# Nanobody design against a WD40 domain of APC subunit 4

The target is a WD40 domain-containing protein from the plant Eutrema salsugineum, annotated as subunit 4 of the anaphase-promoting complex; the sequence may represent a single domain. The site lies mostly on beta strands and their neighbouring loops.

Target sequence: MATLDSGTTCSSWNHSGHRLATGSLDGILSVYDSPVPSSSSSSSFTCTSKVRVSESSVAKIVWLPSEYGDAVACICEDGSLSIWEEVSEDTHALEWKSCKSIKNQSSQVLDVQFGVSRKSLKMVAAYSDGYLRVFELLNPLELKNWQLQVAYSYTTSLTSRL

Starting nanobody: DVQLVESGGGLVQPGGSLRLSCAASGDISSINLMGWYRQAPGKQRELVATISSNGIIIYADSVKGRFTISRDNAKNTVYLQMNSLRPEDTAVYYCNAVKQLEDFGLEPYWGQGTLVTVSS

Computed backbone of the complex, before any changes:
């Protein structure tokens, strides 16, 4: 195992278990790849990417389903939610770029989950105002156009309505 | 800035019908979700019905089959047809619109409310 930075606040394995994403107190997203196993005694992985996603601490990282490529949602302590994906630059360089990044105006994002329904990617976001909101990705080839579809109060009917 | 004006409330006997209207004006281009909530005296505001810009509709269980939400895009108006009204439907009904800012930022807007009273 690689040694994680001491400022690490959260982590998330991708769905295959080959990539680990971490978030830090200073707003850094780091990605570690699992190389070819050495000696078969344990896995080790190498930090392959670092990018600043916020000026505030990263509170949670959630990987998107693997059919949408290598992408994560980052929730930060300022209540922002952003979507980041690994892209190829001209000559083989891989880097993580923001697909969307926003500052909330009236309420904070606390958590997200992803699901696929009828071949449409959905994101369920819990907000500090007591609502769950469901967004739908409008174009499966671009992770930037999400449309709010529904809202549910989770203080009164969460367990019976999803 | 978005302004919402409700109308159509009033006094009605049990089993009766009312139709609420909510007209939206101002900067309405990025409104993705509109709907109705209600608040009875001493209770928290609760969802009644919502309709998204692409037509996805949700109803609270307590009103399914009795209430119908609809939207007139040309008039930027949302309607709530309330049939088979019961005394427990008595509440102030509020129109809600949610403007989706860049990505996942949300600005909710509320109307002033219209009173519906169901009593004999």
């Amino acid at each position: 195992m690689a040694t994680l930075d001491s400022g690490t606040t959260c982590s998330s394995w991708n769905h295959s278990g080959h990539r680990l994403a971490t978030g830090s107190l200073d707003g850094i997203l780091s990605v570690y790849d699992s190389p070819v196993p050495s000696s078969s005694s344990s896995s080790s992985f190498t930090c392959t990417s670092k990018v600043r996603v916020s000026e505030s601490s990263v509170a949670k990282i959630v990987w998107l389903p693997s059919e949408y490529g290598d992408a994560v949602a980052c929730i930060c302590e300022d209540g922002s939610l952003s979507i980041w994906e690994e892209v190829s630059e001209d000559t083989h360089a891989l880097e993580w770029k923001s697909c969307k990044s926003i500052k909330n105006q009236s309420s904070q994002v606390l958590d997200v989950q992803f699901g696929v329904s009828r071949k449409s990617l959905k994101m369920v976001a819990a907000y500090s105002d007591g609502y769950l909101r469901v967004f739908e990705l409008l174009n499966p080839l671009e992770l930037k156009n999400w449309q709010l579809q529904v809202a549910y109060s989770y203080t009164t009917s969460l367990t019976s309505r999803l | 800035d978005v302004q919402l004006v409700e109308s159509g409330g009033g006094l009605v006997q049990p089993g009766g019908s009312l139709r609420l209207s909510c007209a939206a004006s101002g900067d309405i281009s990025s409104i993705n979700l509109m709907g109705w909530y209600r608040q009875a005296p001493g209770k928290q505001r609760e969802l009644v019905a919502t309709i998204s810009s692409n037509g996805i509709i949700i109803y609270a269980d307590s009103v399914k089959g009795r209430f119908t939400i609809s939207r007139d895009n040309a008039k930027n108006t949302v309607y709530l047809q309330m049939n088979s009204l019961r005394p427990e439907d008595t509440a102030v009904y509020y129109c809600n619109a949610v403007k989706q800012l860049e990505d996942f930022g949300l600005e909710p807007y509320w109307g002033q409310g219209t009173l519906v009273t169901v009593s004999s």

The site includes the target strand from Trp146 to Ser153, another carrying Tyr131, Arg133, Phe135 and Glu136, and loops around Ile102 and Asn145. Numbering is sequential along each chain, without an antibody scheme. Every structure and binding outcome here is a computed prediction, and nothing has been measured.

Each mutant is compared with the parent sequence, meaning the best design so far. Substitutions are always in the nanobody, or binder.

## I58N

Binder Ile58 sits in CDR2. Its contacts are unknown, because the starting nanobody has no reliably modelled binding position. With asparagine here, the mutant is a better predicted binder and becomes the parent sequence. Asn58 lies against target Val150 and Tyr152 and hydrogen bonds to the backbone of Ala151. An amide can pair with exposed strand backbone, as isoleucine's side chain cannot, which probably helps fix the nanobody in place.

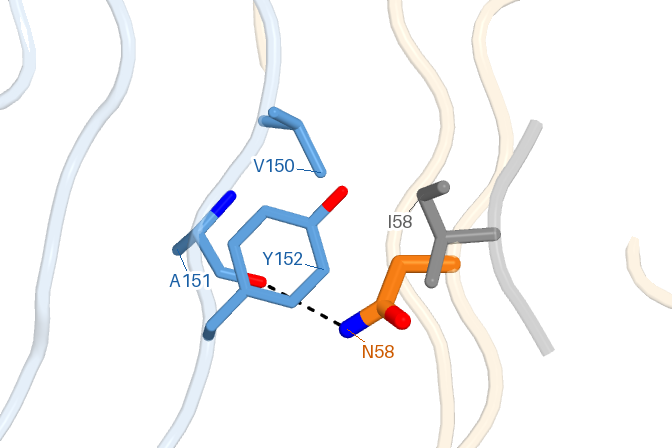
I58N beside target Val150, Ala151 and Tyr152, with the old side chain gray, the new one orange and target residues blue. Each close-up shows one of several predicted models, with close polar atoms joined by dashes; a bond that most other predictions lack is treated as absent in the text.

## N54S

Binder Asn54, also in CDR2, only grazes target Gln149. Serine makes neither a better nor a poorer predicted binder, and the parent sequence stays. Ser54 does hydrogen bond to target Gln149, but such a bond may gain little over bonding to water.

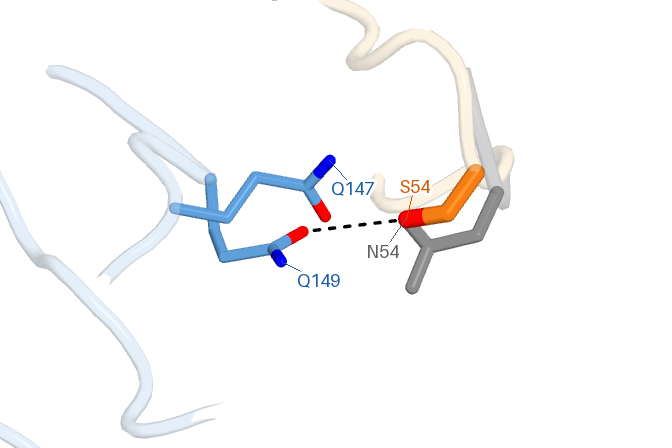
N54S with target Gln147 and Gln149.

## V98G and L106F

In CDR3, binder Val98 rests on target Leu148, and binder Leu106 on target Tyr127, Arg133 and Phe135. This mutant is a far poorer predicted binder and is discarded. It has no dependable modelled position. Glycine removes packing and phenylalanine adds bulk, and either could be responsible.

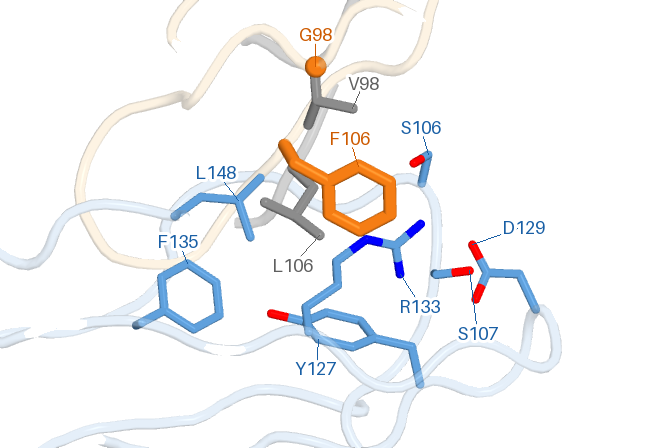
V98G and L106F near target Tyr127, Arg133, Phe135 and Leu148.

## T50G

Binder Thr50 in CDR2 brushes target Val150 and Ala151. Removing its side chain leaves a comparable predicted binder, so the parent sequence is retained. Gly50 makes no consistent contact. Binder Gln100 gains packing on target Leu148, while binder Asn32 loses its packing on target Gln147 and binder Leu47 leaves target Tyr131 and Ala151. The threonine seems to contribute little.

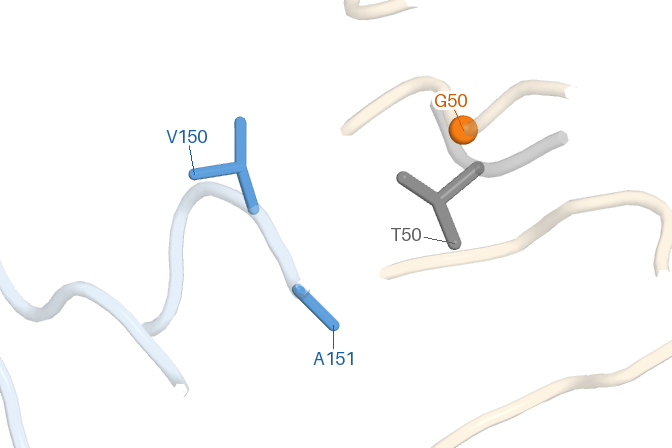
T50G with target Val150 and Ala151.

## S52A

Binder Ser52 in CDR2 sits against target Gln149. The alanine mutant is a poorer predicted binder and is dropped. Its placement on the target is uncertain. Since only a hydroxyl has gone, that group probably matters, perhaps by bonding to the glutamine or supporting the loop.

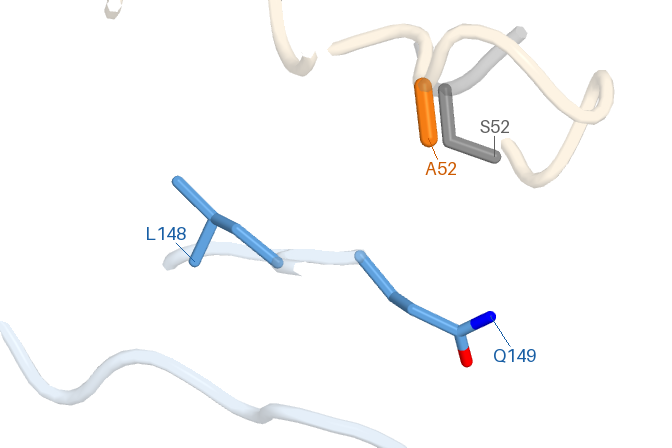
S52A with target Leu148 and Gln149.

## Q100Y and D103E

Binder Gln100 in CDR3 touches target Phe135 and hydrogen bonds to the backbone of target Trp146 and Leu148. Binder Asp103 lies against target Lys100 and Ser101. Together the substitutions give a much poorer predicted binder, which is rejected. No reliable complex emerges. Tyrosine cannot copy an amide's paired donor and acceptor, a plausible cause, although this mutant cannot separate the two changes.

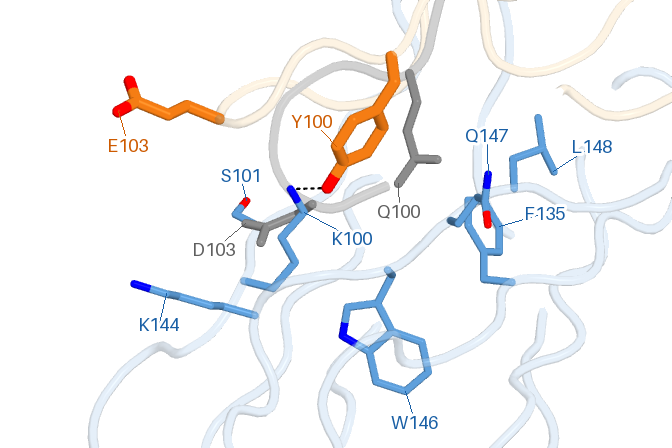
Q100Y and D103E near target Lys100, Ser101, Phe135, Trp146 and Leu148.

## N54R

Binder Asn54 still makes only its glancing contact with target Gln149. Arginine yields a better predicted binder, and N54R joins the parent sequence. Arg54 forms a salt bridge with target Glu136. Its length and positive charge probably supply what asparagine and serine lack, a way to reach and pair with that carboxylate.

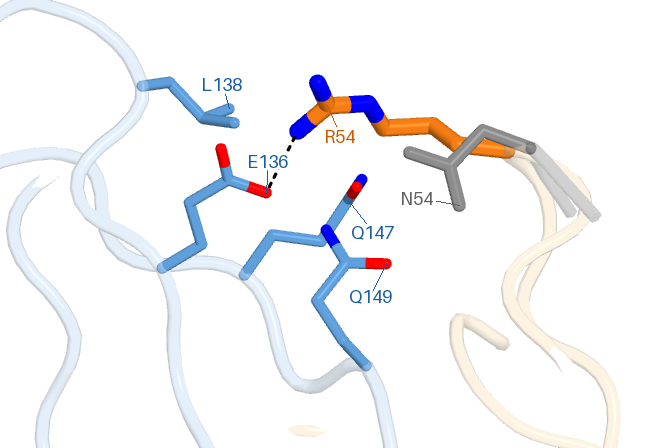
N54R with target Glu136, Leu138, Gln147 and Gln149.

## G105Y

Binder Gly105 in CDR3 has minimal contact with target Gln105. As a predicted binder, the tyrosine mutant is about level with the parent sequence and is not adopted. The ring lies on target Lys103 and Asn104. Binder Gln100 adds packing on target Gln147, and binder Leu106 on target Phe135 and Leu148. These additions bring no clear gain, and the contacts do not show why.

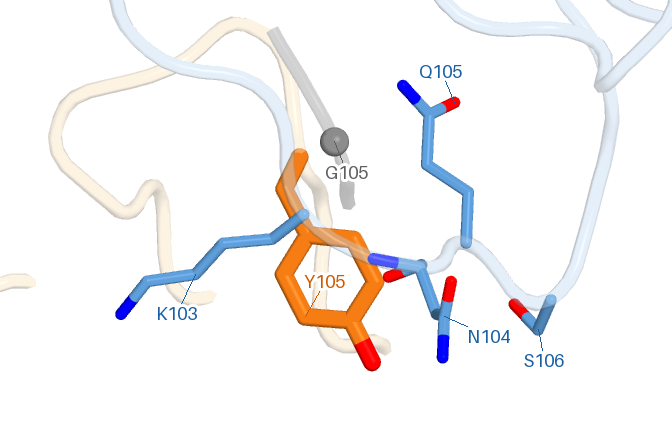
G105Y with target Lys103, Asn104, Gln105 and Ser106.

## V98E

Binder Val98 makes a hydrophobic contact with target Leu148. The glutamate mutant is a better predicted binder and is carried forward. Glu98 keeps that contact and adds a salt bridge to target Arg133. Glutamate probably suits this mixed surface because its methylenes can lie on the leucine while its charged tip meets the arginine.

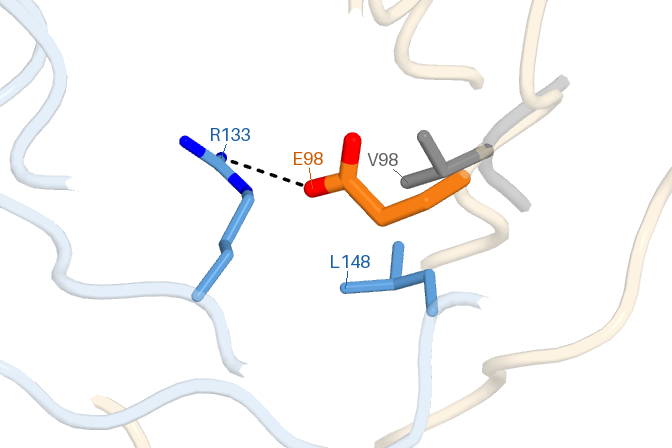
V98E with target Arg133 and Leu148.

## S53T and E102D

Binder Ser53 in CDR2 has no lasting target contact, while binder Glu102 in CDR3 hydrogen bonds through its backbone to target Lys100. The pair makes a better predicted binder, and both enter the parent sequence.

Thr53 also lacks a steady contact, and Asp102 rests on target Ile102. Binder Asp103 gains a hydrogen bond to the backbone of target Asn145, and binder Leu47 gains packing on target Tyr152. Binder Leu106 picks up target Phe135 as binder Gln100 releases it. CDR3 may be seated more favorably, but neither substitution can be credited alone.

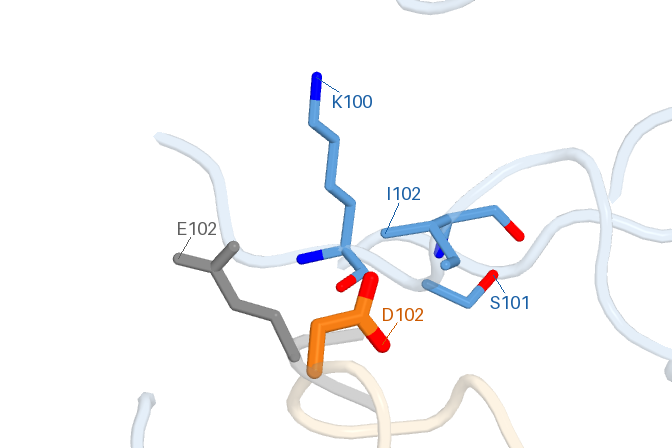
E102D with target Lys100, Ser101 and Ile102.

## D103E

Binder Asp103 now lies against target Lys144, Asn145 and Trp146, hydrogen bonding to the backbone of the latter two. Glutamate gives an essentially equivalent predicted binder, so aspartate stays. Glu103 keeps the hydrogen bonds, which probably explains the tolerance. It loses packing on target Trp146, while binder Leu47 loses target Tyr152 and binder Leu106 loses target Phe135 and Leu148. This result points toward Q100Y as the trouble in the earlier pair, although the parent sequence has since changed.

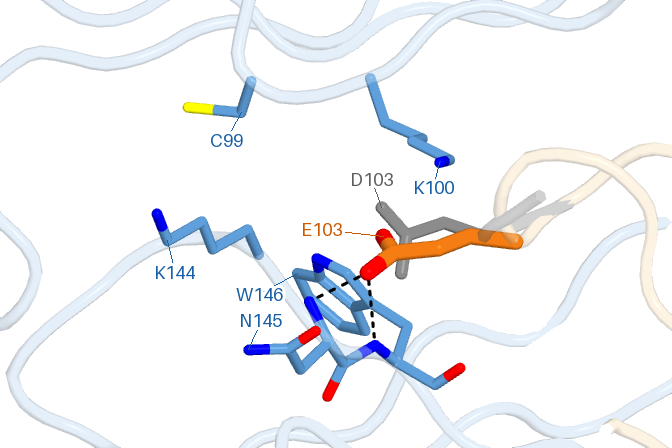
D103E with target Lys144, Asn145 and Trp146.

## L106S

Binder Leu106 nestles among target Tyr127, Arg133, Phe135 and Leu148, and its backbone hydrogen bonds to target Gln105. With serine, the nanobody is a far poorer predicted binder, and leucine is kept. The mutant cannot be placed with confidence. A small polar side chain presumably leaves this largely hydrophobic patch uncovered.

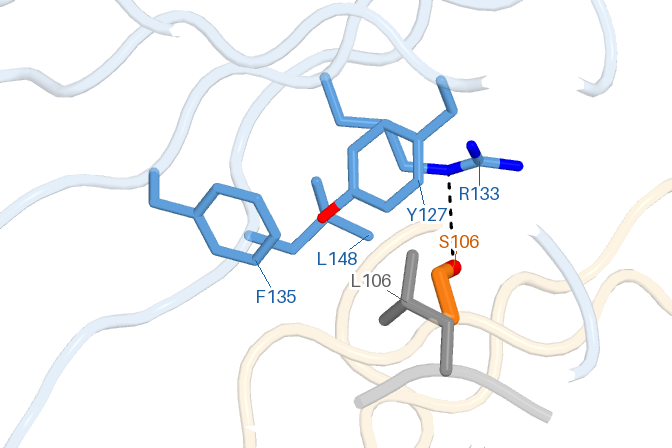
L106S with target Tyr127, Arg133, Phe135 and Leu148.

## L106T

Threonine replaces the same binder leucine on the aromatic and aliphatic patch. The result is a poorer predicted binder, also set aside. Thr106 packs only on target Arg133, and its backbone bond shifts to target Ser106. Binder Leu47 also loses target Ala151. The extra methyl group may explain why the loss is smaller than with serine.

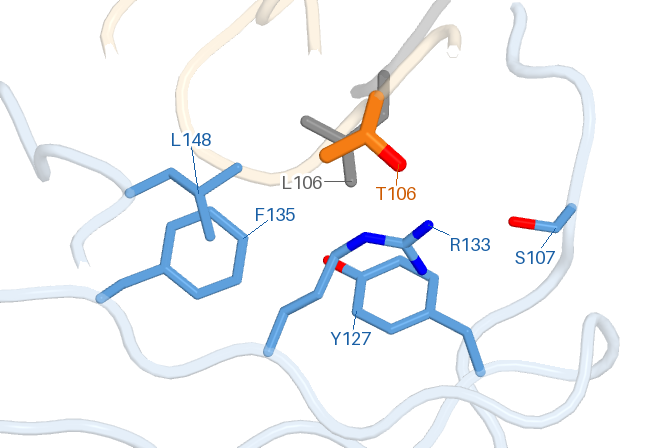
L106T with target Tyr127, Arg133, Phe135 and Leu148.

## L106Q

Glutamine offers a longer side chain in place of binder Leu106 and its contacts with the patch. This mutant is a much poorer predicted binder and goes no further. Gln106 touches only target Arg133. Length evidently is not enough, and the series suggests a need for nonpolar bulk.

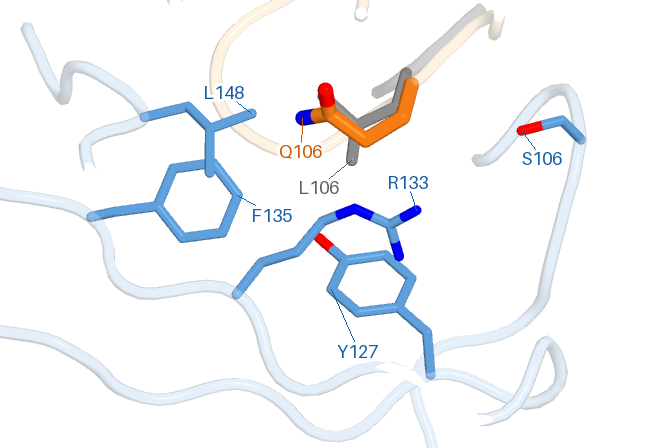
L106Q with target Tyr127, Arg133, Phe135 and Leu148.

## N58D and D103W

Binder Asn58 touches target Val150 and Tyr152 and bonds to the Ala151 backbone. Binder Asp103 holds the target's Lys144 to Trp146 segment. The double mutant is a poorer predicted binder, leaving the parent sequence unchanged.

Asp58 keeps the packing but loses the hydrogen bond, as expected if the amide was the donor. Trp103 lies on target Cys99, Lys144 and Asn145, bonding to the Lys144 backbone in place of Asn145 and Trp146. Binder Leu47 loses target Ala151 and Tyr152, and binder Leu106 loses target Leu148. Either substitution could account for the decline.

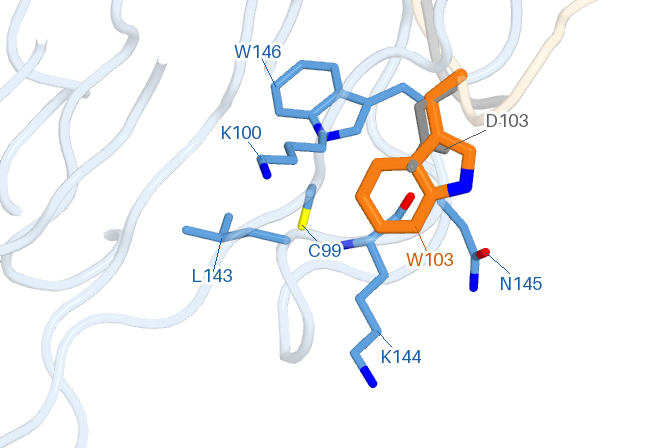
D103W with target Cys99, Lys144, Asn145 and Trp146.

## L33Q and D102R

Binder Leu33 in CDR1 covers target Leu148, Val150 and Ala151, and binder Asp102 touches target Ile102. A far poorer predicted binder results, and both substitutions are abandoned. The modelled position is unreliable. A polar amide on a nonpolar surface could be the cause, as could the charge reversal.

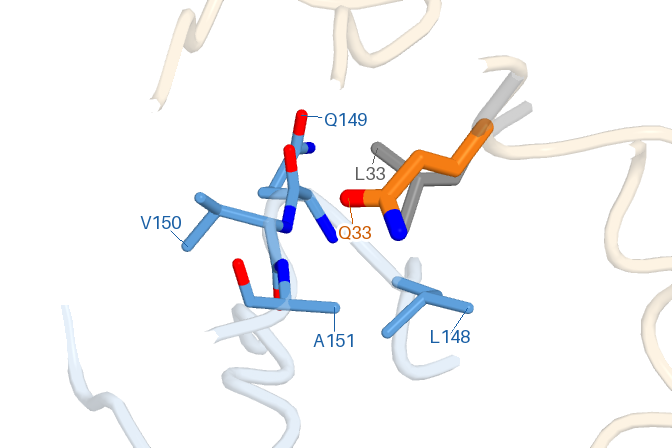
L33Q, laid onto the earlier design's pose, with target Leu148, Gln149, Val150 and Ala151.

## L33W

Here a large aromatic ring replaces binder Leu33 over target Leu148, Val150 and Ala151. The mutant is a much poorer predicted binder and is not retained. It finds no convincing position on the target. Tryptophan is hydrophobic but probably too bulky for the space.

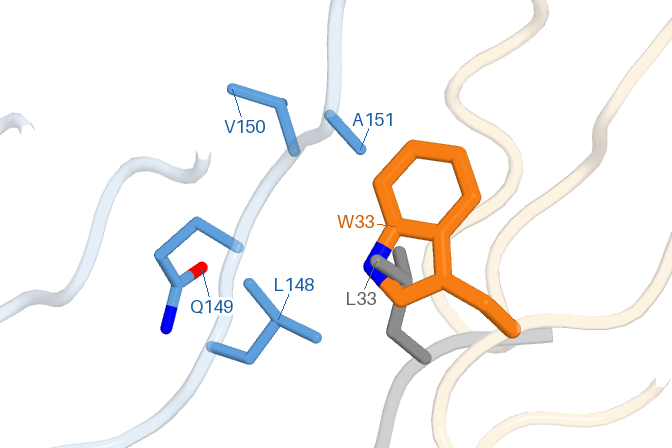
L33W with target Leu148, Gln149, Val150 and Ala151.

## L33G

Glycine removes the side chain with which binder Leu33 covers those same target residues. This too is a far poorer predicted binder, so leucine remains. Again no trustworthy complex is modelled. Glycine likely leaves a gap and loosens the backbone; taken with tryptophan, it suggests that the position needs a close fit in size.

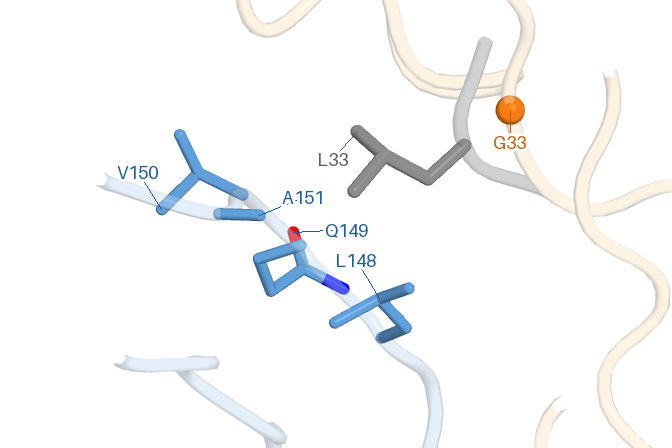
L33G with target Leu148, Gln149, Val150 and Ala151.

## The resulting design

The best design overall carries S53T, N54R, N58 in place of Ile58, V98E and E102D. It is a far better predicted binder than the starting nanobody, and its interface is modelled with confidence.

Final sequence: DVQLVESGGGLVQPGGSLRLSCAASGDISSINLMGWYRQAPGKQRELVATISTRGIINYADSVKGRFTISRDNAKNTVYLQMNSLRPEDTAVYYCNAEKQLDDFGLEPYWGQGTLVTVSS

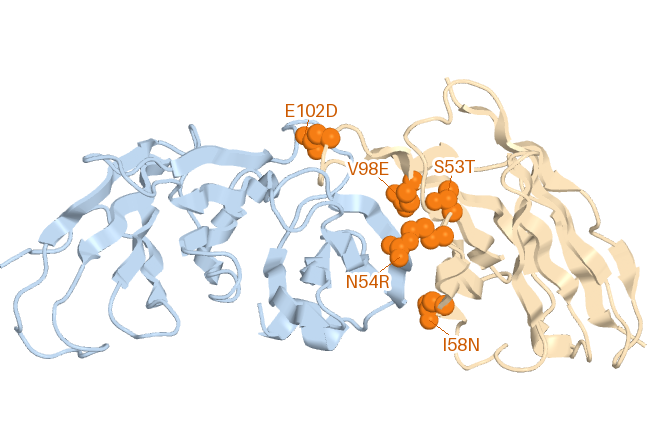
The whole final complex, with the target pale blue, the binder pale orange and side chains that differ from the start as orange spheres.

## What this target wants from a binder

The predictions favor medium-sized hydrophobic side chains in two places: binder Leu33 over target Leu148, Val150 and Ala151, and binder Leu106 against target Tyr127, Arg133, Phe135 and Leu148. Binder Phe104 also lies among target Leu81, Ile83, Met123, Phe135 and Trp146, and framework Tyr37 and Leu47 meet target Tyr131, although none of these is tested by substitution.

They also favor polar groups that pair with target backbone: binder Asn58 with Ala151, Gln100 with Trp146 and Leu148, and either acidic residue at 103 with Asn145 and Trp146. Binder Ser52 hydrogen bonds to target Gln149 in the final model, and its hydroxyl appears worth keeping. Complementary charges are favored where binder Arg54 reaches target Glu136 and binder Glu98 reaches target Arg133.

The predictions argue against polar residues at binder position 106, much larger or smaller residues at 33 and, less certainly, replacing the amides at 58 and 100. Added contact alone, as with serine at 54 or tyrosine at 105, brings no clear predicted benefit.